The target was a Cupin 2 conserved barrel domain-containing protein from Eubacteriales.

Target sequence: MQKVYAAKEKDIAVKYDANGFYMEELLPGTYRGGVCNYKCYLRAGSEISPRIYGEDMVVLMFGKGRGYIKTKDCLNKITEIAFYVPDFQRQPYVIHAFENMEFVYSVIKMNQWDKELYAECHTRLPFFTLISDAVIYDQDCKGPDTTSWWILSAGQLGRIMLGVVRGVGGGTVEKGHPRVAQWNYCVGNSDFLLTVEDAPAIEHKSGDWSYIPAGFDHSLVAEPGKEVFYIWFEHHIKEKDFCFTPDPEQDSVQVQ

Starting minibinder sequence: SRRRRRRLRRRLRRLRRRLRRLRAYYQMAKEEGTELSLSAQLVKARIKVVEEQIAEVIAQLRQ

The predicted pose of the binder on its target:
Amino acid sequence: MQKVYAAKEKDIAVKYDANGFYMEELLPGTYRGGVCNYKCYLRAGSEISPRIYGEDMVVLMFGKGRGYIKTKDCLNKITEIAFYVPDFQRQPYVIHAFENMEFVYSVIKMNQWDKELYAECHTRLPFFTLISDAVIYDQDCKGPDTTSWWILSAGQLGRIMLGVVRGVGGGTVEKGHPRVAQWNYCVGNSDFLLTVEDAPAIEHKSGDWSYIPAGFDHSLVAEPGKEVFYIWFEHHIKEKDFCFTPDPEQDSVQVQ
Amino acid sequence: SRRRRRRLRRRLRRLRRRLRRLRAYYQMAKEEGTELSLSAQLVKARIKVVEEQIAEVIAQLRQ
């Protein structure tokens, strides 16, 4: 059984279309739990109007470049690492790049259980945050040279969780979770080794992506002066293992 | 007022239900030896926030 999958940014041949946009699926076919992840590139000065998914959730993780997201009622400036969850049932949005932008676009299929849960929860969408506006929290296993950001916790948006970890020199050791698929999107000046149990170590640099299937222990280690900086994105594979029911009136996204 | 107190009590019940579920999640991770996972540690941080929110609502109900 393969314990880790990687898609390296250097292996992506970016071919901008007439609108200055390029997209390709990351690690297609490696996860059957209803999440598809796409690496996206938007050339400076270009803009796109992403598809509206009437029944699926969409999460955007902006790793590089500046721009904005505009809806009818709101303009959200992307000035640093940022996150967006559109109101996928109701509202068109535009992404405009001031600089060459790179982001991951994740589509999360909602099964019947997810649809019923979402209908019970009045989650406020759209959601937007810059990394500097996100809550910083401590992890027991990480030292003072590590920063952790909370983006989406259990019950804030269905069965997904989303956070960020940054550390200079050294790294993290994390236990595998038998119920959770995990993706890592490397950002900033990342330059580290990902080791998943007895699998060969994978070199990770900024822009790289990896997938760790449920249940495998892993570590992310950078040499002194090098950086571990990644967005982690998790999906709970089975509904019954996610023992949190959101409160519709109080479970709007954390910035509210 | 009586309307304000009803709103606060509903919020308190919702917060307590959320706290029970977050604690159940974290306890399961501890029993499995995965409490140091990314998800379990984020839930641990969320538990602290919900405990603070409950304390705030209780204080408001005493006014």

All structures and binding effects described here were predicted by computation, not measured.

The first variant changed K to A at position 44, in the binder's second helix, where the lysine formed a salt bridge with target D140. The mutation was predicted to hurt binding severely. Alanine made no lasting contact, binder Q41 lost a hydrogen bond to target D140, and binder L36 came away from target C141. The charge pair probably steadied this whole patch, and the starting design was retained.

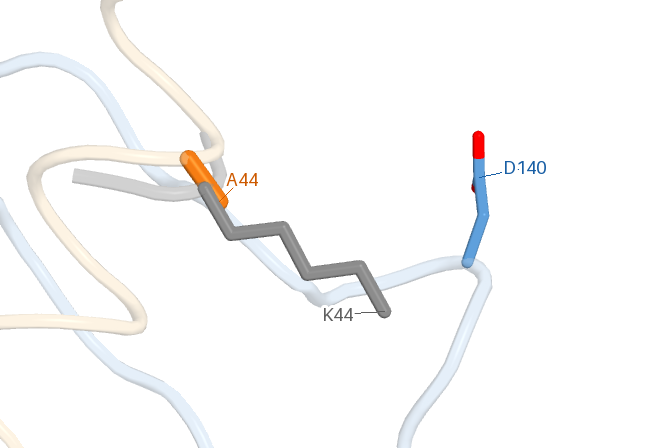
K to A at position 44 beside target D140, with the old side chain in gray, the new one in orange and target residues in blue. Throughout, dashed lines are the polar contacts of just the one model drawn; the discussion ignores those that don't recur across predictions.

Two mutations came together in the first helix: R to I at position 18, which had no stable partner, and M to R at position 28, which lay against target R179. The pair was likely beneficial for binding, relative to the starting design. I18 settled against target C121, while R28 stayed beside target R179 despite their like charges. Binder R14 also engaged target E120 and H122, and binder R17 formed a salt bridge with that glutamate. The helix may have been better seated, though neither mutation could be credited alone. Both were carried forward.

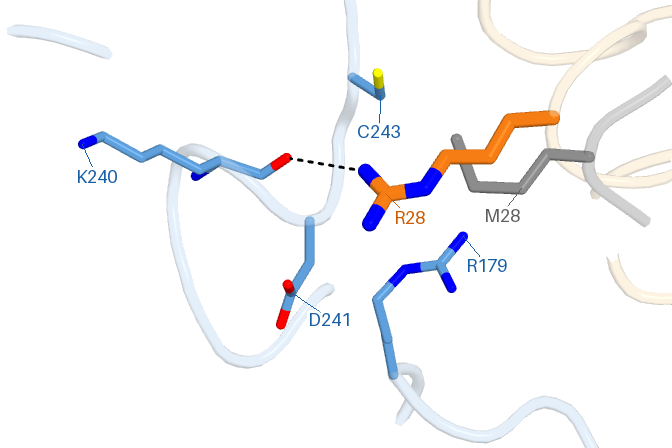
M to R at position 28, with target R179, K240, D241 and C243.

L to T at position 42 altered a second-helix residue nestled among target Y137, W150, S153, M161 and W232. This form of the binder was predicted to grip less tightly than the best design so far. Threonine kept the aromatic neighbors but no longer reached target S153 or M161, suggesting that it was too short and polar for this largely hydrophobic pocket. Leucine stayed.

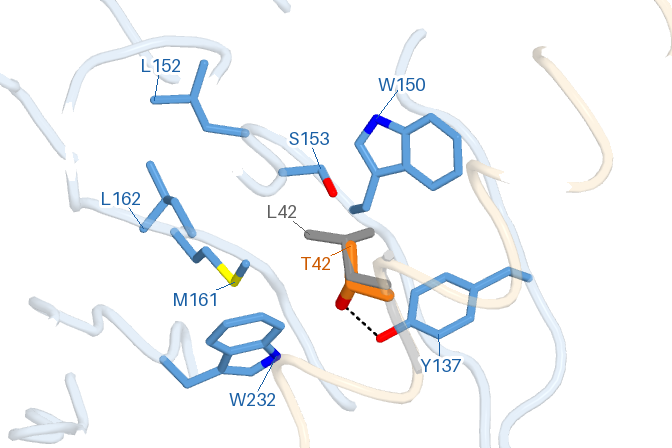
L to T at position 42, among target Y137, W150, S153, M161 and W232.

Next came Q to N at position 41, where the glutamine rested on target Q139 and D140 and hydrogen-bonded to both the backbone and side chain of D140. The resulting interface was likely worse than that of the best design so far. Asparagine preserved the Q139 contact and the backbone bond but lost the side-chain bond. An amide one carbon shorter apparently could not reach both partners, and Q41 was kept.

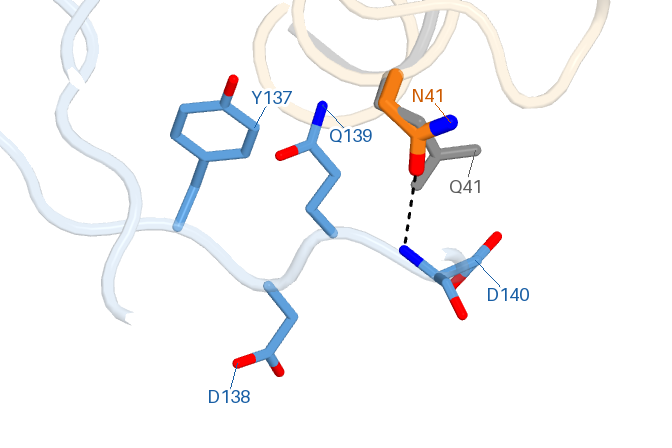
Q to N at position 41, alongside target Y137, D138, Q139 and D140.

R to Y at position 14 was paired with R to Y at position 21, both in the first helix. R14 had touched target E120 and hydrogen-bonded to H122; R21 had formed a salt bridge with target E120, bonded to the F244 backbone and touched P246. In this variant, modelled binding was weaker than in the best design so far. Y14 lay along target E120, C121 and H122, bonding to the C121 backbone, while Y21 met target A154, F242 and F244. The rings may not have repaid the loss of the arginines' polar interactions, but their effects were not separated. Neither was adopted.

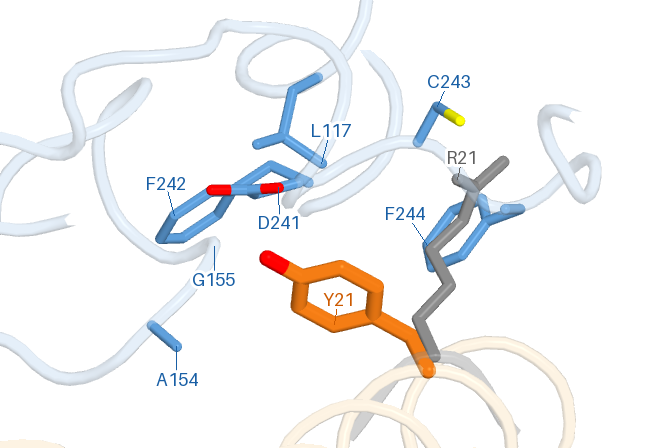
R to Y at position 21, near target A154, F242 and F244.

Y to L at position 25 replaced a first-helix tyrosine that hydrogen-bonded to target H177 and H236 and leaned on H236 and F242. In the prediction, this hurt binding. Leucine touched target D241 and F242 but had no hydroxyl for the histidines. Contacts gained elsewhere, including a hydrogen bond from binder S39 to target E234, apparently did not compensate, so the tyrosine remained.

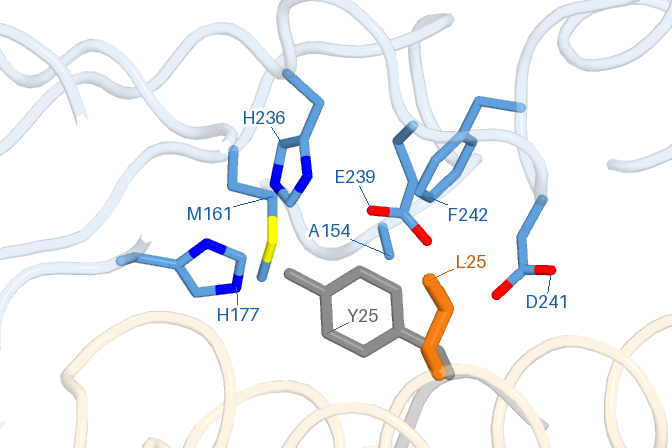
Y to L at position 25, with target H177, H236, D241 and F242.

Another variant combined A to Y at position 24 with R to I at position 46. A24, in the first helix, only grazed target C243; R46, in the second, lay against target W150, S153 and Q156 and hydrogen-bonded to the A154 backbone. Relative to the best design so far, the combination was likely detrimental to binding. Y24 rested on target C243, and I46 kept only target W150 and S153. Binder R14, I18 and V49 also lost packing contacts. Either added bulk at 24 or lost polarity at 46 could have disturbed the fit, and both mutations were dropped.

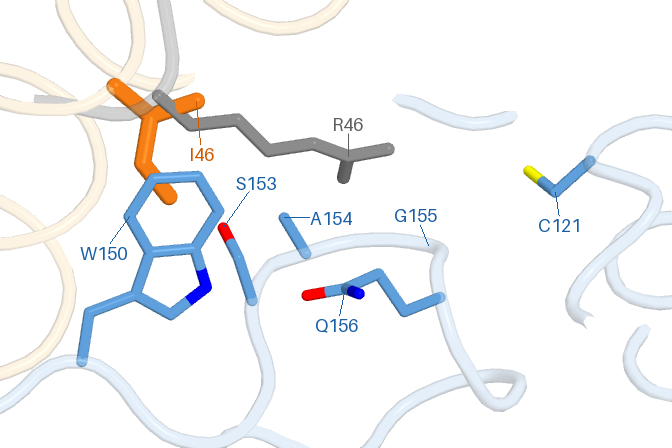
R to I at position 46, with target W150, S153, A154 and Q156.

E to I at position 32, late in the first helix, replaced a glutamate that formed a salt bridge with target R179. This form was expected to grip about as tightly as the best design so far. Isoleucine leaned on target P178 instead, so either the salt bridge contributed little or the nonpolar contact offset its loss. E32 was left in place.

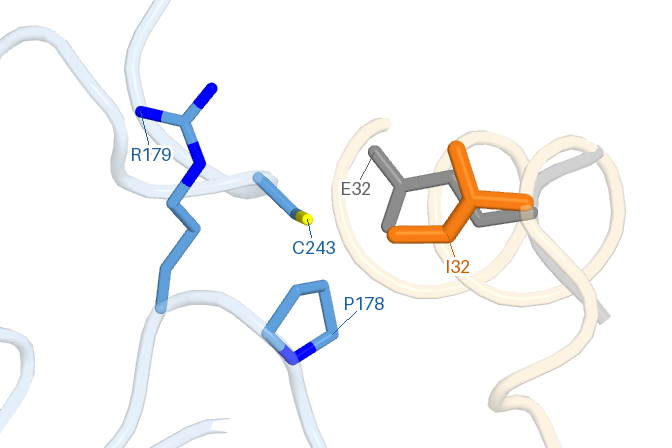
E to I at position 32, beside target P178 and R179.

V to N at position 43 changed a second-helix residue that only brushed target S153, A154 and M161. The interface was likely poorer than that of the best design so far. Yet asparagine hydrogen-bonded to the target A154 backbone and touched M161, and binder R46 gained a bond to target S153. These contacts did not explain the result, although stripping water from an amide may have been costly. Valine stayed.

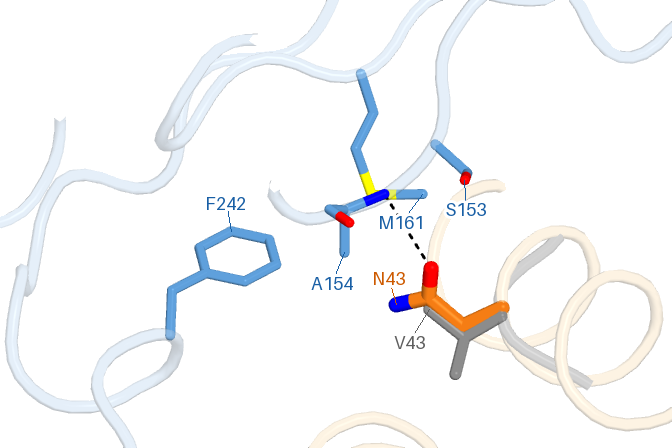
V to N at position 43, near target S153, A154 and M161.

In the loop between the binder's helices, L to V at position 36 shortened a side chain resting on target C141. Computed binding in this variant was about as strong as in the best design so far. Valine merely skimmed target Q139, suggesting that the cysteine contact was dispensable. The mutation was not carried forward.

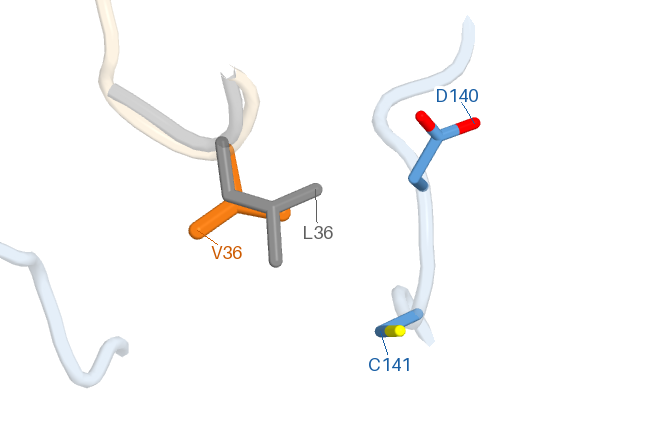
L to V at position 36, next to target D140 and C141.

Near the start of the second helix, L to N at position 38 replaced a leucine lying against target E174 and W232. The mutation was predicted to help binding. Asparagine kept the W232 contact and hydrogen-bonded to target Q139, E174 and Y230. Binder S39 also bonded to target E234, and binder V43 settled onto target M161. The amide probably suited a site whose polar groups leucine could not satisfy. N38 became part of the best design so far.

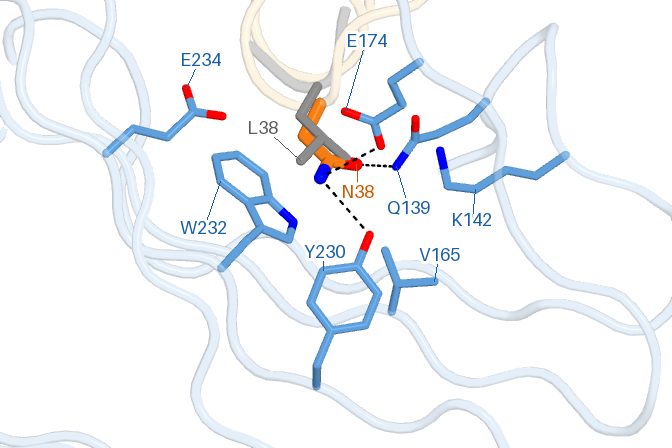
L to N at position 38, among target Q139, E174, Y230 and W232.

Y to S at position 25 was then combined with L to F at position 42. The tyrosine had engaged target H177, H236 and F242, and the leucine had filled the pocket around target W150 and W232. The pair was likely highly detrimental to binding, relative to the best design so far. S25 touched only target F242, F42 exchanged target Y137 for L152, and the binder shifted on the target. Lost histidine bonds and a crowded pocket were both plausible causes, with their shares unknown. Neither mutation was kept.

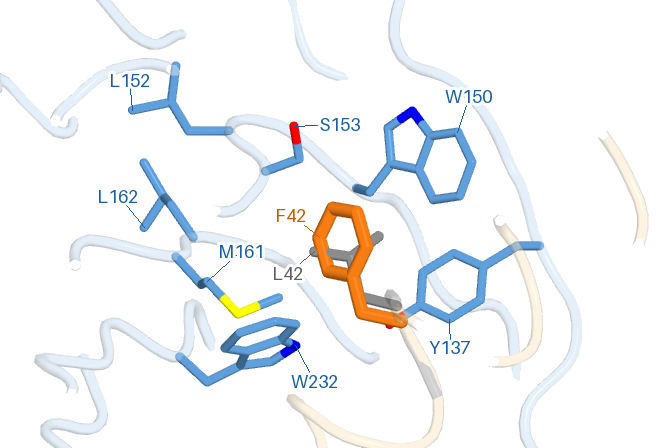
L to F at position 42, with target Y137, W150, L152, M161 and W232.

R to Q at position 14 came with E to Q at position 32. R14 had hydrogen-bonded to target H122 and the E120 backbone, while E32 had paired with target R179. This form was predicted to hold the target less tightly than the best design so far. Q14 kept the backbone bond but lost the one to H122, and Q32 made only glancing contact. Binder R28 also lost a salt bridge with target D241. The earlier tolerance of isoleucine at 32 hinted that losing R14 mattered more, though that mutation was never tested alone. Both original residues stayed.

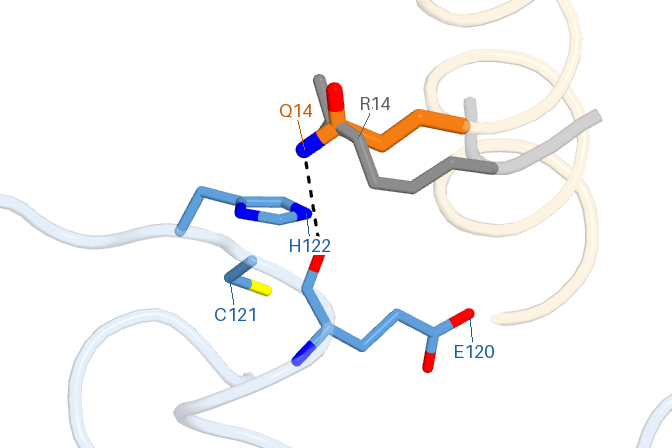
R to Q at position 14, beside target E120, C121 and H122.

L to D at position 42 put a carboxylate where leucine had contacted target Y137, W150, S153, M161 and W232. The interface was likely worse than that of the best design so far. Aspartate hydrogen-bonded to target W150 and S153 but lost Y137 and W232. Like threonine, it seemed to fill the pocket incompletely, and burying a charge probably cost more than the new bonds returned. L42 was retained.

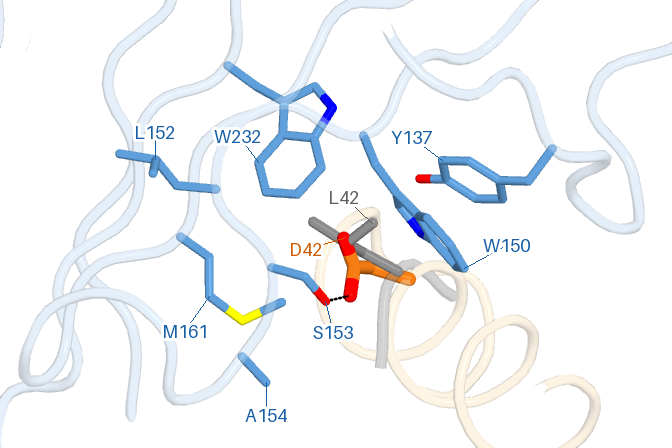
L to D at position 42, among target Y137, W150, S153, M161 and W232.

L to G at position 36 removed the loop side chain that lay on target C141. In this variant, predicted binding was roughly as strong as in the best design so far. Glycine only brushed target Q139, C141 and K142. Together with the valine result, this suggested that the side chain added little, though L36 remained in the design.

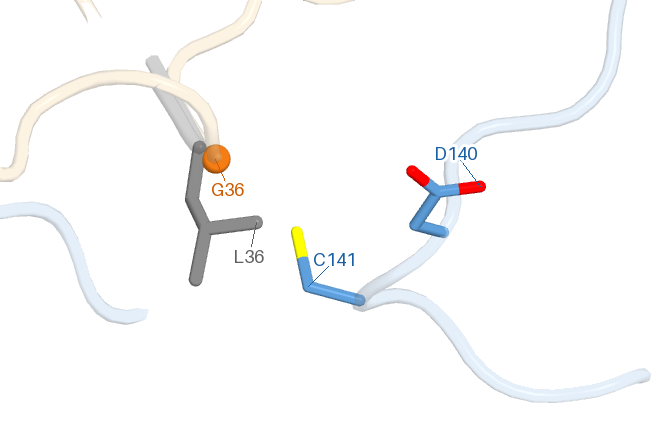
L to G at position 36, near target D140 and C141.

R to H at position 46 exchanged the arginine that touched target W150, S153 and Q156 and bonded to the A154 backbone. In the model, this helped binding. Histidine kept the same packing partners and hydrogen-bonded to target S153 in place of A154. Its compact ring may have fitted with less loss of flexibility than arginine, while offering a polar group that isoleucine lacked. H46 was carried forward.

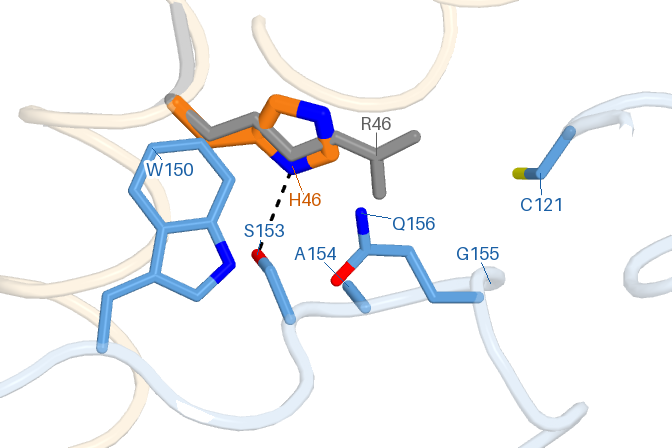
R to H at position 46, with target W150, S153, A154 and Q156.

R to F at position 21 replaced an arginine that by then lay against target L117, F242 and C243 and formed a salt bridge with E120. Relative to the best design so far, it was likely neutral for binding. Phenylalanine contacted target L117, A154, G155 and F242, while binder Y25 lost its bond to target H177. Nonpolar packing may have balanced the lost polar interactions. This also hinted that position 14 contributed to the earlier double-tyrosine setback, though both the ring and the surrounding design differed. R21 stayed.

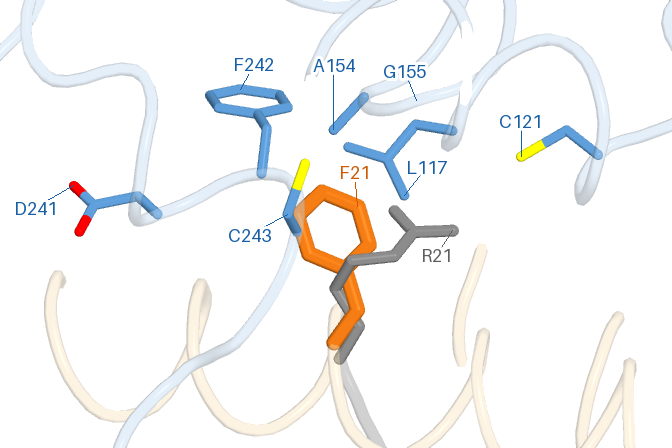
R to F at position 21, near target L117, A154, G155 and F242.

The best design overall carried R to I at position 18, M to R at position 28, L to N at position 38 and R to H at position 46. It was predicted to bind far better than the starting design, and its interface was modelled with confidence.

Final sequence: SRRRRRRLRRRLRRLRRILRRLRAYYQRAKEEGTELSNSAQLVKAHIKVVEEQIAEVIAQLRQ

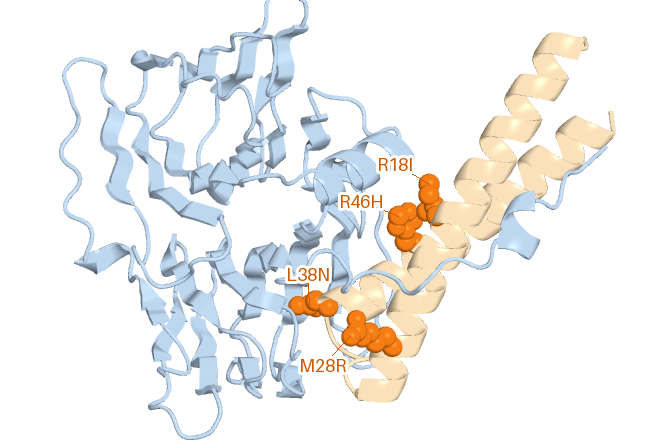
The whole final complex, with the target in pale blue, the binder in pale orange and the side chains that differ from the start as orange spheres.

Against this target, the predictions favored a second helix with a hydrophobic center and well-matched polar neighbors. That meant leucine at binder position 42 for the pocket around target W150 and W232, asparagine at 38 for target Q139 and Y230, and histidine at 46 for target W150 and S153. Target D140 was best served by a full-length glutamine at binder position 41 and a positively charged lysine at 44.

On the first helix, the predictions favored tyrosine at 25 for target H177 and H236, binder I18 and R28 as a pair and, less certainly, arginine at 14 for target E120 and H122. Binder positions 21, 32 and 36 tolerated the single mutations tried. The changes to avoid, by these predictions, were small polar or charged residues at 42, asparagine at 43, shorter side chains at 41 or 44, and loss of the tyrosine at 25. New hydrogen bonds appeared to pay in polar surroundings, as at 38, but not in the more hydrophobic settings of 42 and 43.